# Side-chain swaps in a minibinder against Bacillus Prp

The target is the ribosomal processing cysteine protease Prp from Bacillus.

Target sequence: MISISILHNNLDHINGFIVDGHANYSSYGEDIVCASVSTITIGTVNAIERFCQVKMQTEVRDGYLKAIIPIDRNDKKGFSKSGHDIQLLLQSMAYTLRDLEKTYAKHIRITTKNI

Starting binder sequence: SRDEEIARRIEELFRRLFELLGRPDGDEDEIRRIFRELARLFQENPEFLPEYMPEFMRALREAAKRQ

Structure prediction before any mutation:
């Protein structure tokens, strides 16, 4: 079971996410699910860094990834386009993860957390 | 170019993947290996992910049917 928490701020924007749990690599379906979740989540983190020039703050340990948008509140006015692009990428990630959850409902649980 | 080489590799992997997924007796170890290689390519080259996401999700749905 892979638990995915989508972290929202008070404006209902996605501020980050947490992926927790390992798929056991003892079964065919679990290996594919693990690779797919990693592709969608890590791929989105890397896309945000490459296209938006924003490095998400990450906490990584065995079977755990937390990634948070580093928000400089003094510079938000200068990042209006980047902020829109970051939200588009994170919303696309969340949509794709929910679609994956429908296909692999026994392996993935997605929740939304307000922070 | 490097981008053209990466794109050709991704497309080759999807072509092979759908061939395997379309066969009842498709090699399950090769299917797993292709998903891992695609994941590696997309993590290292995230600019390709939006373009190929529909094919990636279709492959995942086809793989789920084999379980």
């Amino acid at each position: 079971m892979i638990s995915i928490s989508i972290l929202h701020n008070n404006l209902d924007h996605i501020n980050g996410f947490i992926v927790d749990g390992h798929a056991n690599y003892s079964s065919y379906g679990e290996d594919i699910v693990c690779a797919s979740v990693s592709t969608i989540t890590i791929g989105t983190v890397n896309a945000i860094e490459r296209f938006c020039q924003v490095k998400m703050q990450t906490e990584v340990r065995d079977g755990y990834l937390k990634a948070i948008i580093p928000i400089d509140r003094n510079d938000k006015k200068g990042f209006s386009k980047s902020g829109h692009d970051i939200q588009l990428l994170l919303q696309s990630m969340a949509y794709t993860l929910r679609d994956l959850e429908k296909t692999y409902a026994k392996h993935i649980r997605i929740t939304t957390k307000n922070i | 170019s490097r981008d053209e080489e990466i794109a050709r590799r991704i497309e080759e992997l999807f072509r092979r993947l759908f061939e395997l997924l379309g066969r009842p007796d498709g090699d399950e170890d090769e299917i797993r290996r292709i998903f891992r290689e695609l994941a590696r390519l997309f993590q290292e080259n995230p600019e390709f992910l939006p373009e190929y996401m529909p094919e990636f999700m279709r492959a995942l749905r086809e793989a789920a049917k084999r379980q």

All structures here are predicted, and every binding outcome is computed from their interfaces rather than measured.

## 1. Methionine 53 to tryptophan

Swapping binder methionine 53 to tryptophan leaves predicted binding essentially unchanged. The larger side chain, in helix 3, keeps the contact with target Thr96 and reaches target Ile40, while binder Met57 loses target Leu100. Gain and loss may cancel, and the starting design remains the incumbent, the best design so far.

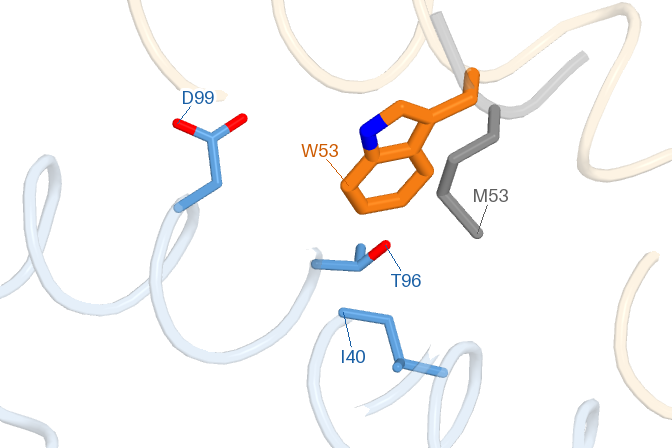
Methionine 53 to tryptophan, with the old side chain gray, the new one orange, and target Ile40, Thr96 and Asp99 blue. Each close-up shows one of several predicted models, with close polar atoms joined by dashes; some don't hold up in repeat predictions, and the text doesn't count them.

## 2. Leucine 49 to methionine

Changing binder leucine 49 to methionine, also in helix 3, is predicted to strengthen binding. Leucine only grazes target Thr39 and Gly43, whereas methionine settles against Gly43, perhaps because its flexible chain fits the space over a glycine. Elsewhere, binder Arg32 trades target Tyr28 and a salt bridge with Asp31 for target Ile32, and binder Ile31 also loses Tyr28. Met49 is carried forward.

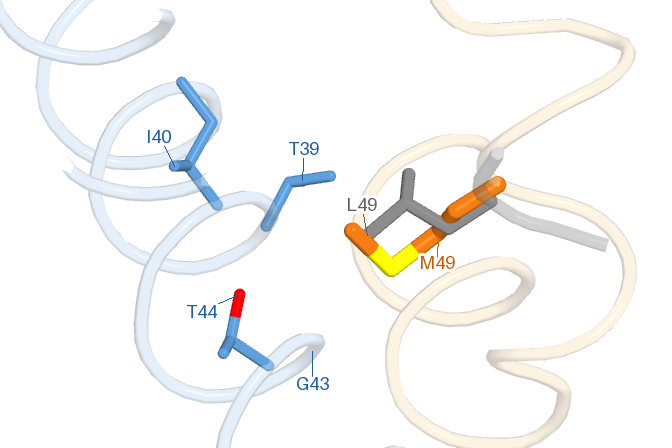
Leucine 49 to methionine, beside target Thr39, Ile40, Gly43 and Thr44.

## 3. Arginine 36 to asparagine

The swap of binder arginine 36 to asparagine is computed to be favorable. Arginine at this helix 2 position has no consistent partner, and asparagine merely brushes target Ala35, so the contacts do not explain the gain. Asn36 joins the incumbent.

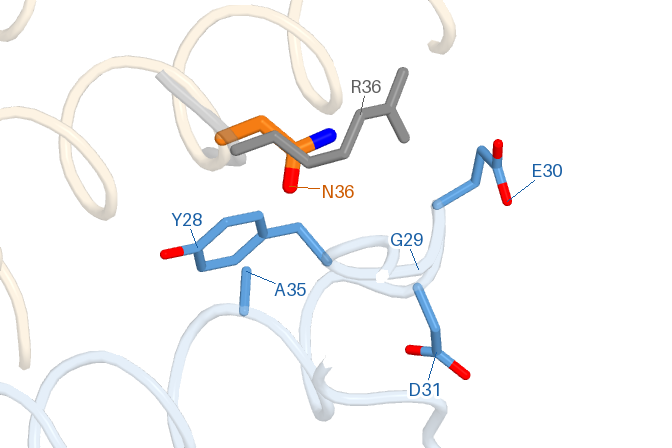
Arginine 36 to asparagine, with target Tyr28, Asp31 and Ala35 among the residues shown.

## 4. Positions 44, 57 and 61

This step changes binder glutamate 44 to glutamine, methionine 57 to threonine and arginine 61 to lysine, and predicted affinity is much lower. Position 44 loses its backbone hydrogen bond with target Arg50. Met57 lies against target Thr96, Asp99 and Leu100, but the shorter threonine scarcely reaches Asp99. Position 61 stays marginal, and binder Leu60 gains target Leu100. No single swap can be blamed from this step, and none is kept.

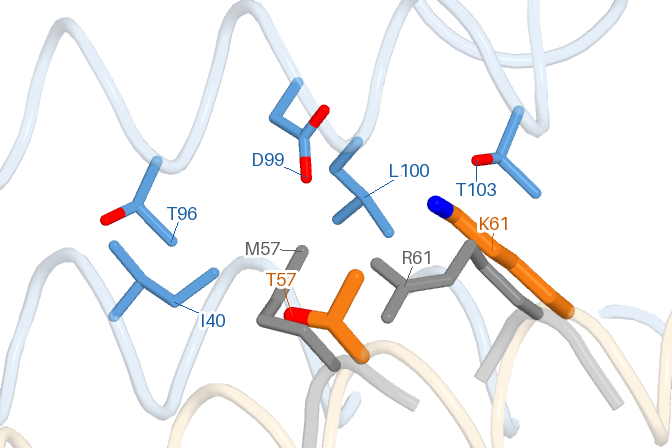
Methionine 57 to threonine and arginine 61 to lysine, with target Ile40, Thr96, Asp99, Leu100 and Thr103.

## 5. Glutamate 44 to glutamine

With binder glutamate 44 to glutamine alone, predicted binding is about unchanged. This helix 2 residue gives up its backbone hydrogen bond with target Arg50, and binder Pro46 also loses Arg50, at little apparent cost. The penalty in step 4 therefore probably involves position 57, position 61 or both. The incumbent keeps Glu44.

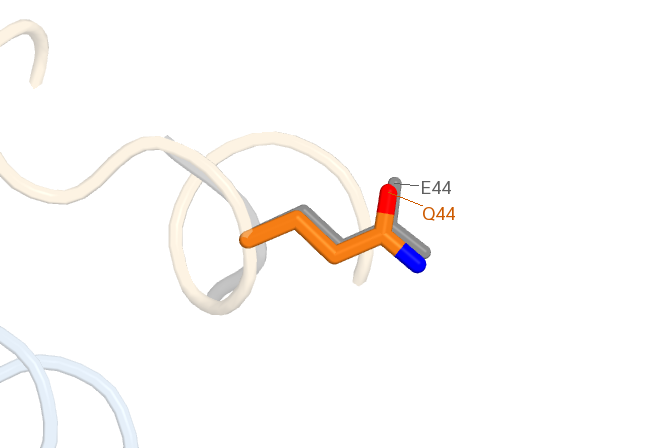
Glutamate 44 to glutamine, with no target residue near enough to draw.

## 6. Proline 46 to tyrosine

Swapping binder proline 46 to tyrosine is predicted to weaken binding sharply. Proline, in helix 3, rests against target Asn46, Ala47 and Arg50, and tyrosine adds Phe51. However, binder Glu47 loses Phe51 and its salt bridge with Arg50, and binder Glu44 loses its backbone hydrogen bond. The bulky ring seems to displace its neighbors, and Pro46 stays.

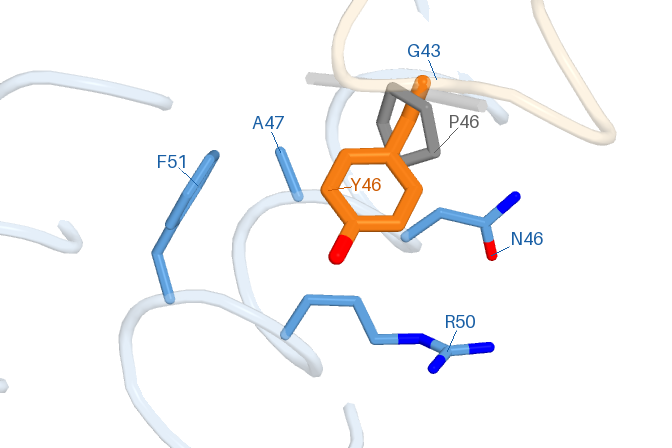
Proline 46 to tyrosine, against target Gly43, Asn46, Ala47, Arg50 and Phe51.

## 7. Phenylalanine 42 to tryptophan

Predicted binding is much weaker after changing binder phenylalanine 42 to tryptophan. Both rings meet target Thr39, but binder Ala39 loses target Ala35, while binder Arg32 gains contact with target Glu30 and a hydrogen bond to its backbone. The larger ring may shift how helix 2 sits. The swap is dropped.

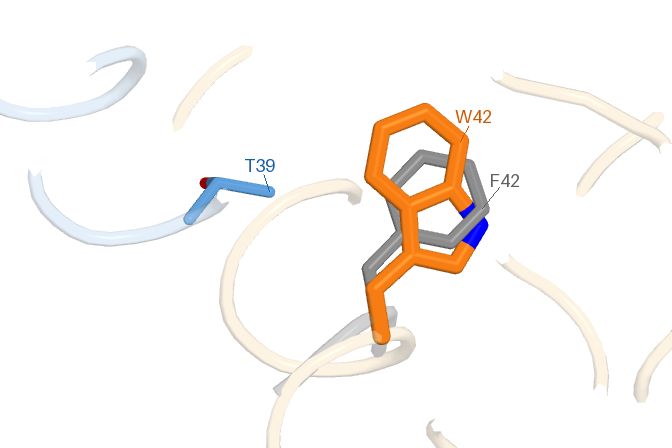
Phenylalanine 42 to tryptophan, next to target Thr39.

## 8. Arginine 61 to tyrosine

Changing binder arginine 61 to tyrosine in helix 3 is computed to be strongly unfavorable. Arginine lightly touches target Asp99 and Thr103, tyrosine skims only Thr103, and binder Met53 loses target Thr96. Removing a positive charge near Asp99 may contribute, though such faint contacts hardly explain so large an effect. The incumbent stands.

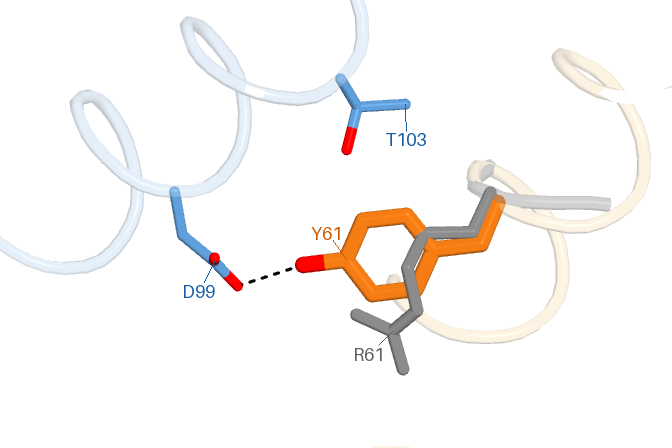
Arginine 61 to tyrosine, near target Asp99 and Thr103.

## 9. Leucine 60 to tyrosine

Predicted affinity is higher with the swap of binder leucine 60 to tyrosine. Leucine, in helix 3, contacts target Ser36 and Tyr104. Tyrosine gives up Ser36, keeps Tyr104 and the backbone hydrogen bond with it, spreads across target Leu100 and Thr103, and hydrogen bonds to target Asp99.

A ring with a polar tip plausibly suits this partly nonpolar, partly charged patch, even though binder Met53 and Met57 lose target Thr96 and Leu100, respectively. Binder Ala63 also gains target Ile32. Tyr60 enters the incumbent.

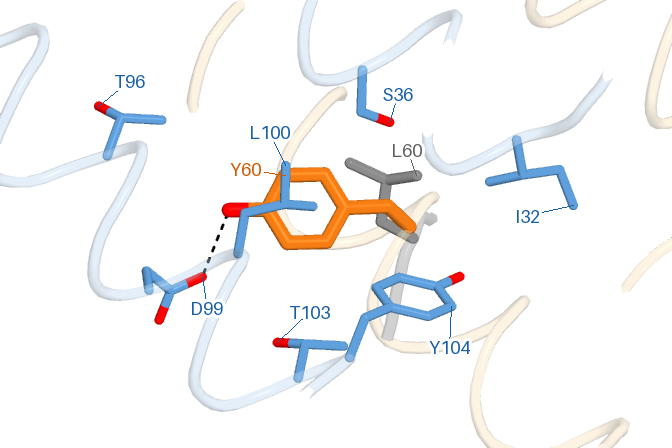
Leucine 60 to tyrosine, among target residues including Ser36, Asp99, Leu100, Thr103 and Tyr104.

## 10. Arginine 61 to lysine

Swapping binder arginine 61 to lysine greatly reduces predicted binding. In the incumbent, Arg61 now forms a salt bridge with target Asp99. Lysine preserves it and adds target Thr103, but binder Pro46 loses target Arg50 and binder Met57 loses target Thr96. The local contacts do not account for the drop, and Arg61 is retained.

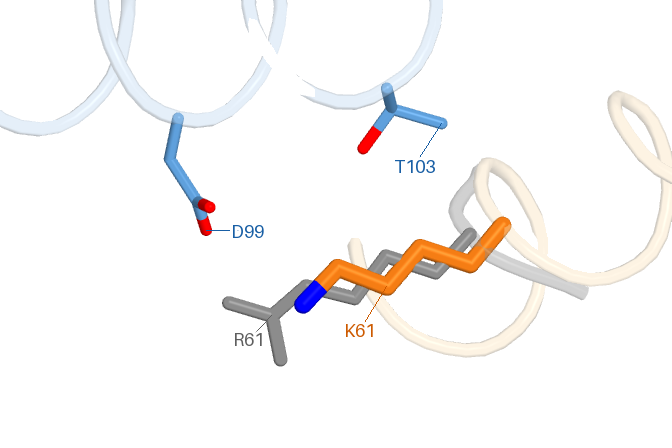
Arginine 61 to lysine, alongside target Asp99 and Thr103.

## 11. Positions 36, 43 and 64

Together, the binder swaps asparagine 36 to phenylalanine, glutamine 43 to glutamate and alanine 64 to glycine are computed to be highly unfavorable. Phe36 lies more fully against target Asp31 and Ala35 and adds Cys34, while Glu43 keeps glutamine's contacts with target Ile42 and Asn46. Gly64 retains the backbone hydrogen bond with target Tyr104 but loses the packing. A nonpolar ring beside an aspartate, an added charge or a more flexible helix could each be responsible. All are discarded.

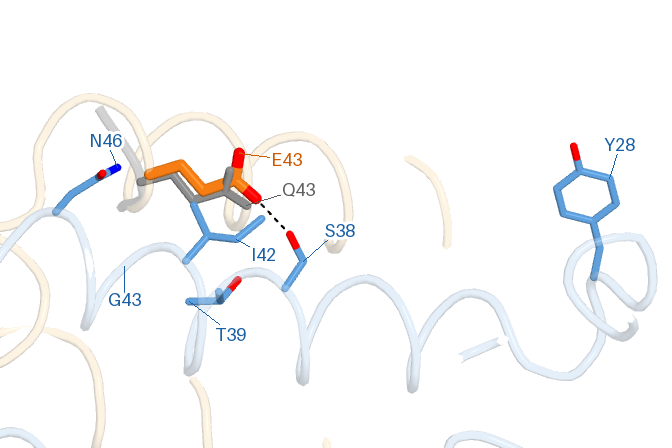
Glutamine 43 to glutamate, with target residues including Ser38, Ile42 and Asn46.

## 12. Positions 36, 50 and 61

This step changes binder asparagine 36 to arginine, proline 50 to phenylalanine and arginine 61 to lysine, and predicted binding is improved. The restored Arg36 now forms a salt bridge with target Asp31, and Lys61 maintains the one with target Asp99. Phe50, in helix 3, reaches target Ala47 and Leu89, where proline had no lasting contact. Binder Met49 gains target Thr39 and binder Ala63 gains a backbone hydrogen bond with target Tyr28, while binder Glu47 and Met57 lose target Phe51 and Thr96, respectively.

The new hydrophobic contact is a tempting explanation, since earlier single swaps favored Asn36 and Arg61, but Phe50 is not tested alone. All three swaps pass into the incumbent.

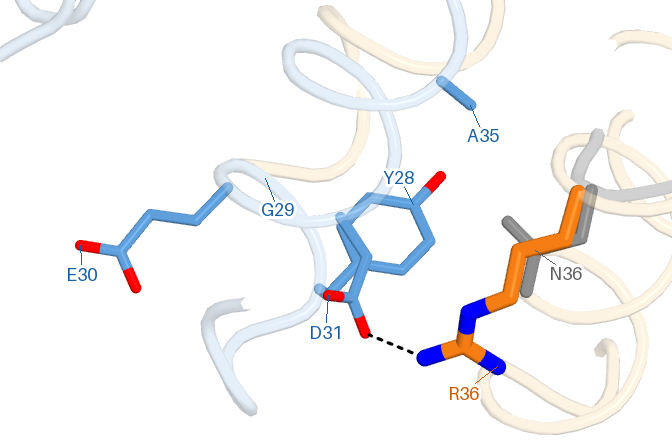
Asparagine 36 to arginine, facing target Tyr28, Gly29, Glu30, Asp31 and Ala35.

## 13. Alanine 64 to methionine

Changing binder alanine 64 to methionine is computed to be roughly neutral. Near the end of helix 3, methionine still touches target Tyr104 and adds Ile32, Val33 and Thr103, but the backbone hydrogen bond disappears. Binder Gln67 gains a hydrogen bond with Tyr104 as binder Tyr60 stops packing against it. These exchanges may offset one another, and Ala64 stays.

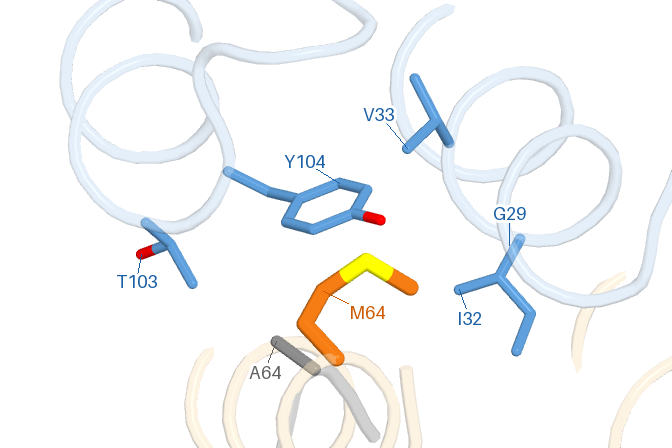
Alanine 64 to methionine, amid target Gly29, Ile32, Val33, Thr103 and Tyr104.

## 14. Alanine 63 to glycine

Predicted affinity is about the same after swapping binder alanine 63 to glycine. Alanine's contact with target Ile32 and backbone hydrogen bond with target Tyr28 give way to glancing contacts, suggesting that this helix 3 position contributes little. The incumbent is kept.

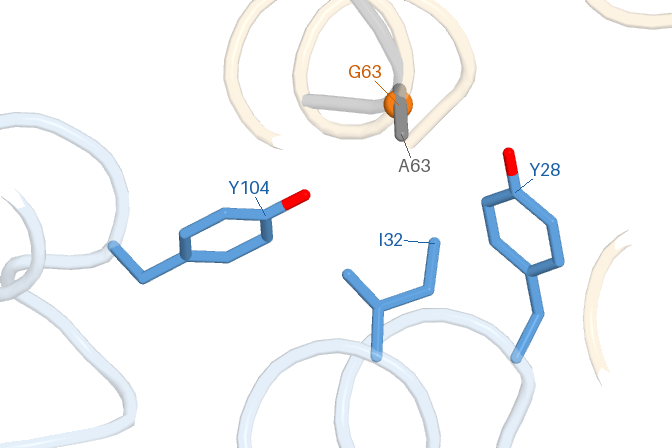
Alanine 63 to glycine, near target Tyr28, Ile32 and Tyr104.

## 15. Phenylalanine 35 to histidine

The swap of binder phenylalanine 35 to histidine in helix 2 is predicted to weaken binding greatly. Either ring contacts target Ile32, but binder Tyr60 loses target Leu100 and Thr103, and binder Ala63 loses its hydrogen bond with target Tyr28. Binder Met49, Met53 and Phe56 all gain target Ile40. The smaller, more polar ring may suit Ile32 poorly and let helix 3 shift. Phe35 remains.

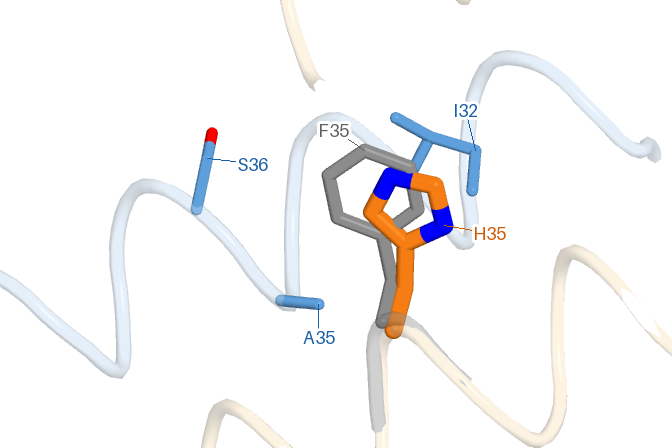
Phenylalanine 35 to histidine, beside target Ile32, Ala35 and Ser36.

## 16. Positions 21, 35 and 42

When binder leucine 21, phenylalanine 35 and phenylalanine 42 all change to tyrosine, predicted binding is far weaker. In the incumbent, Leu21 in helix 1 grazes target Tyr28, while the two rings cover target Ile32 and Thr39. The variant cannot be placed reliably on the target, so its contacts are unknown, and a cost for burying hydroxyl groups is only a guess. None of the swaps is kept.

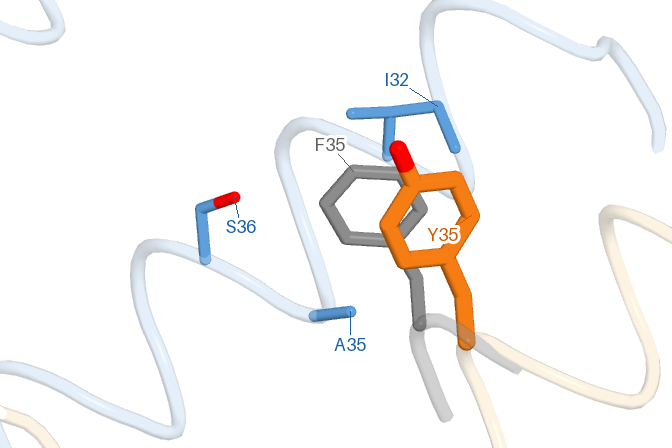
Phenylalanine 35 to tyrosine, overlaid on the earlier design's pose, with target Ile32, Ala35 and Ser36.

## Final design and target preferences

The best design overall comes from step 12, and its predicted binding is much stronger than that of the start. It differs by Met49, Phe50, Tyr60 and Lys61, with position 36 back at arginine.

Final binder sequence: SRDEEIARRIEELFRRLFELLGRPDGDEDEIRRIFRELARLFQENPEFMFEYMPEFMRAYKEAAKRQ

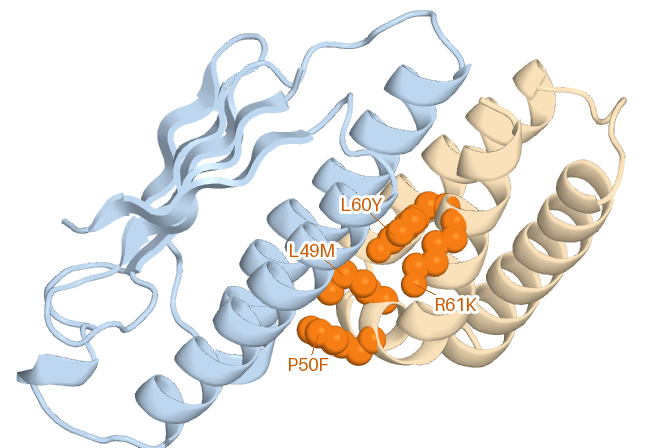
The final complex, with the target pale blue, the binder pale orange and side chains that differ from the start as orange spheres.

The predictions favor a largely nonpolar face on binder helices 2 and 3. It places phenylalanines 35 and 42 over target Ile32 and Thr39, a compact Pro46 beside target Ala47, and a flexible Met49 over target Gly43. Binder Phe56 contacts target Ser36 and Thr39 but is never varied. Tyrosine is preferred to leucine at position 60, where it combines packing with a hydrogen bond to target Asp99.

Around this face, binder Arg32 and Arg36 pair with target Asp31, binder Glu47 with target Arg50, and binder Lys61 with target Asp99. Arg36, Phe50 and Lys61 are supported only as a set, and in single swaps at position 61, arginine is favored over both lysine and tyrosine.

The predictions disfavor histidine at binder position 35, tryptophan at 42, tyrosine at 46, and combined tyrosines at 21, 35 and 42. Extra bulk at 53 or 64 brings no computed gain, so a new contact is best weighed against those it displaces.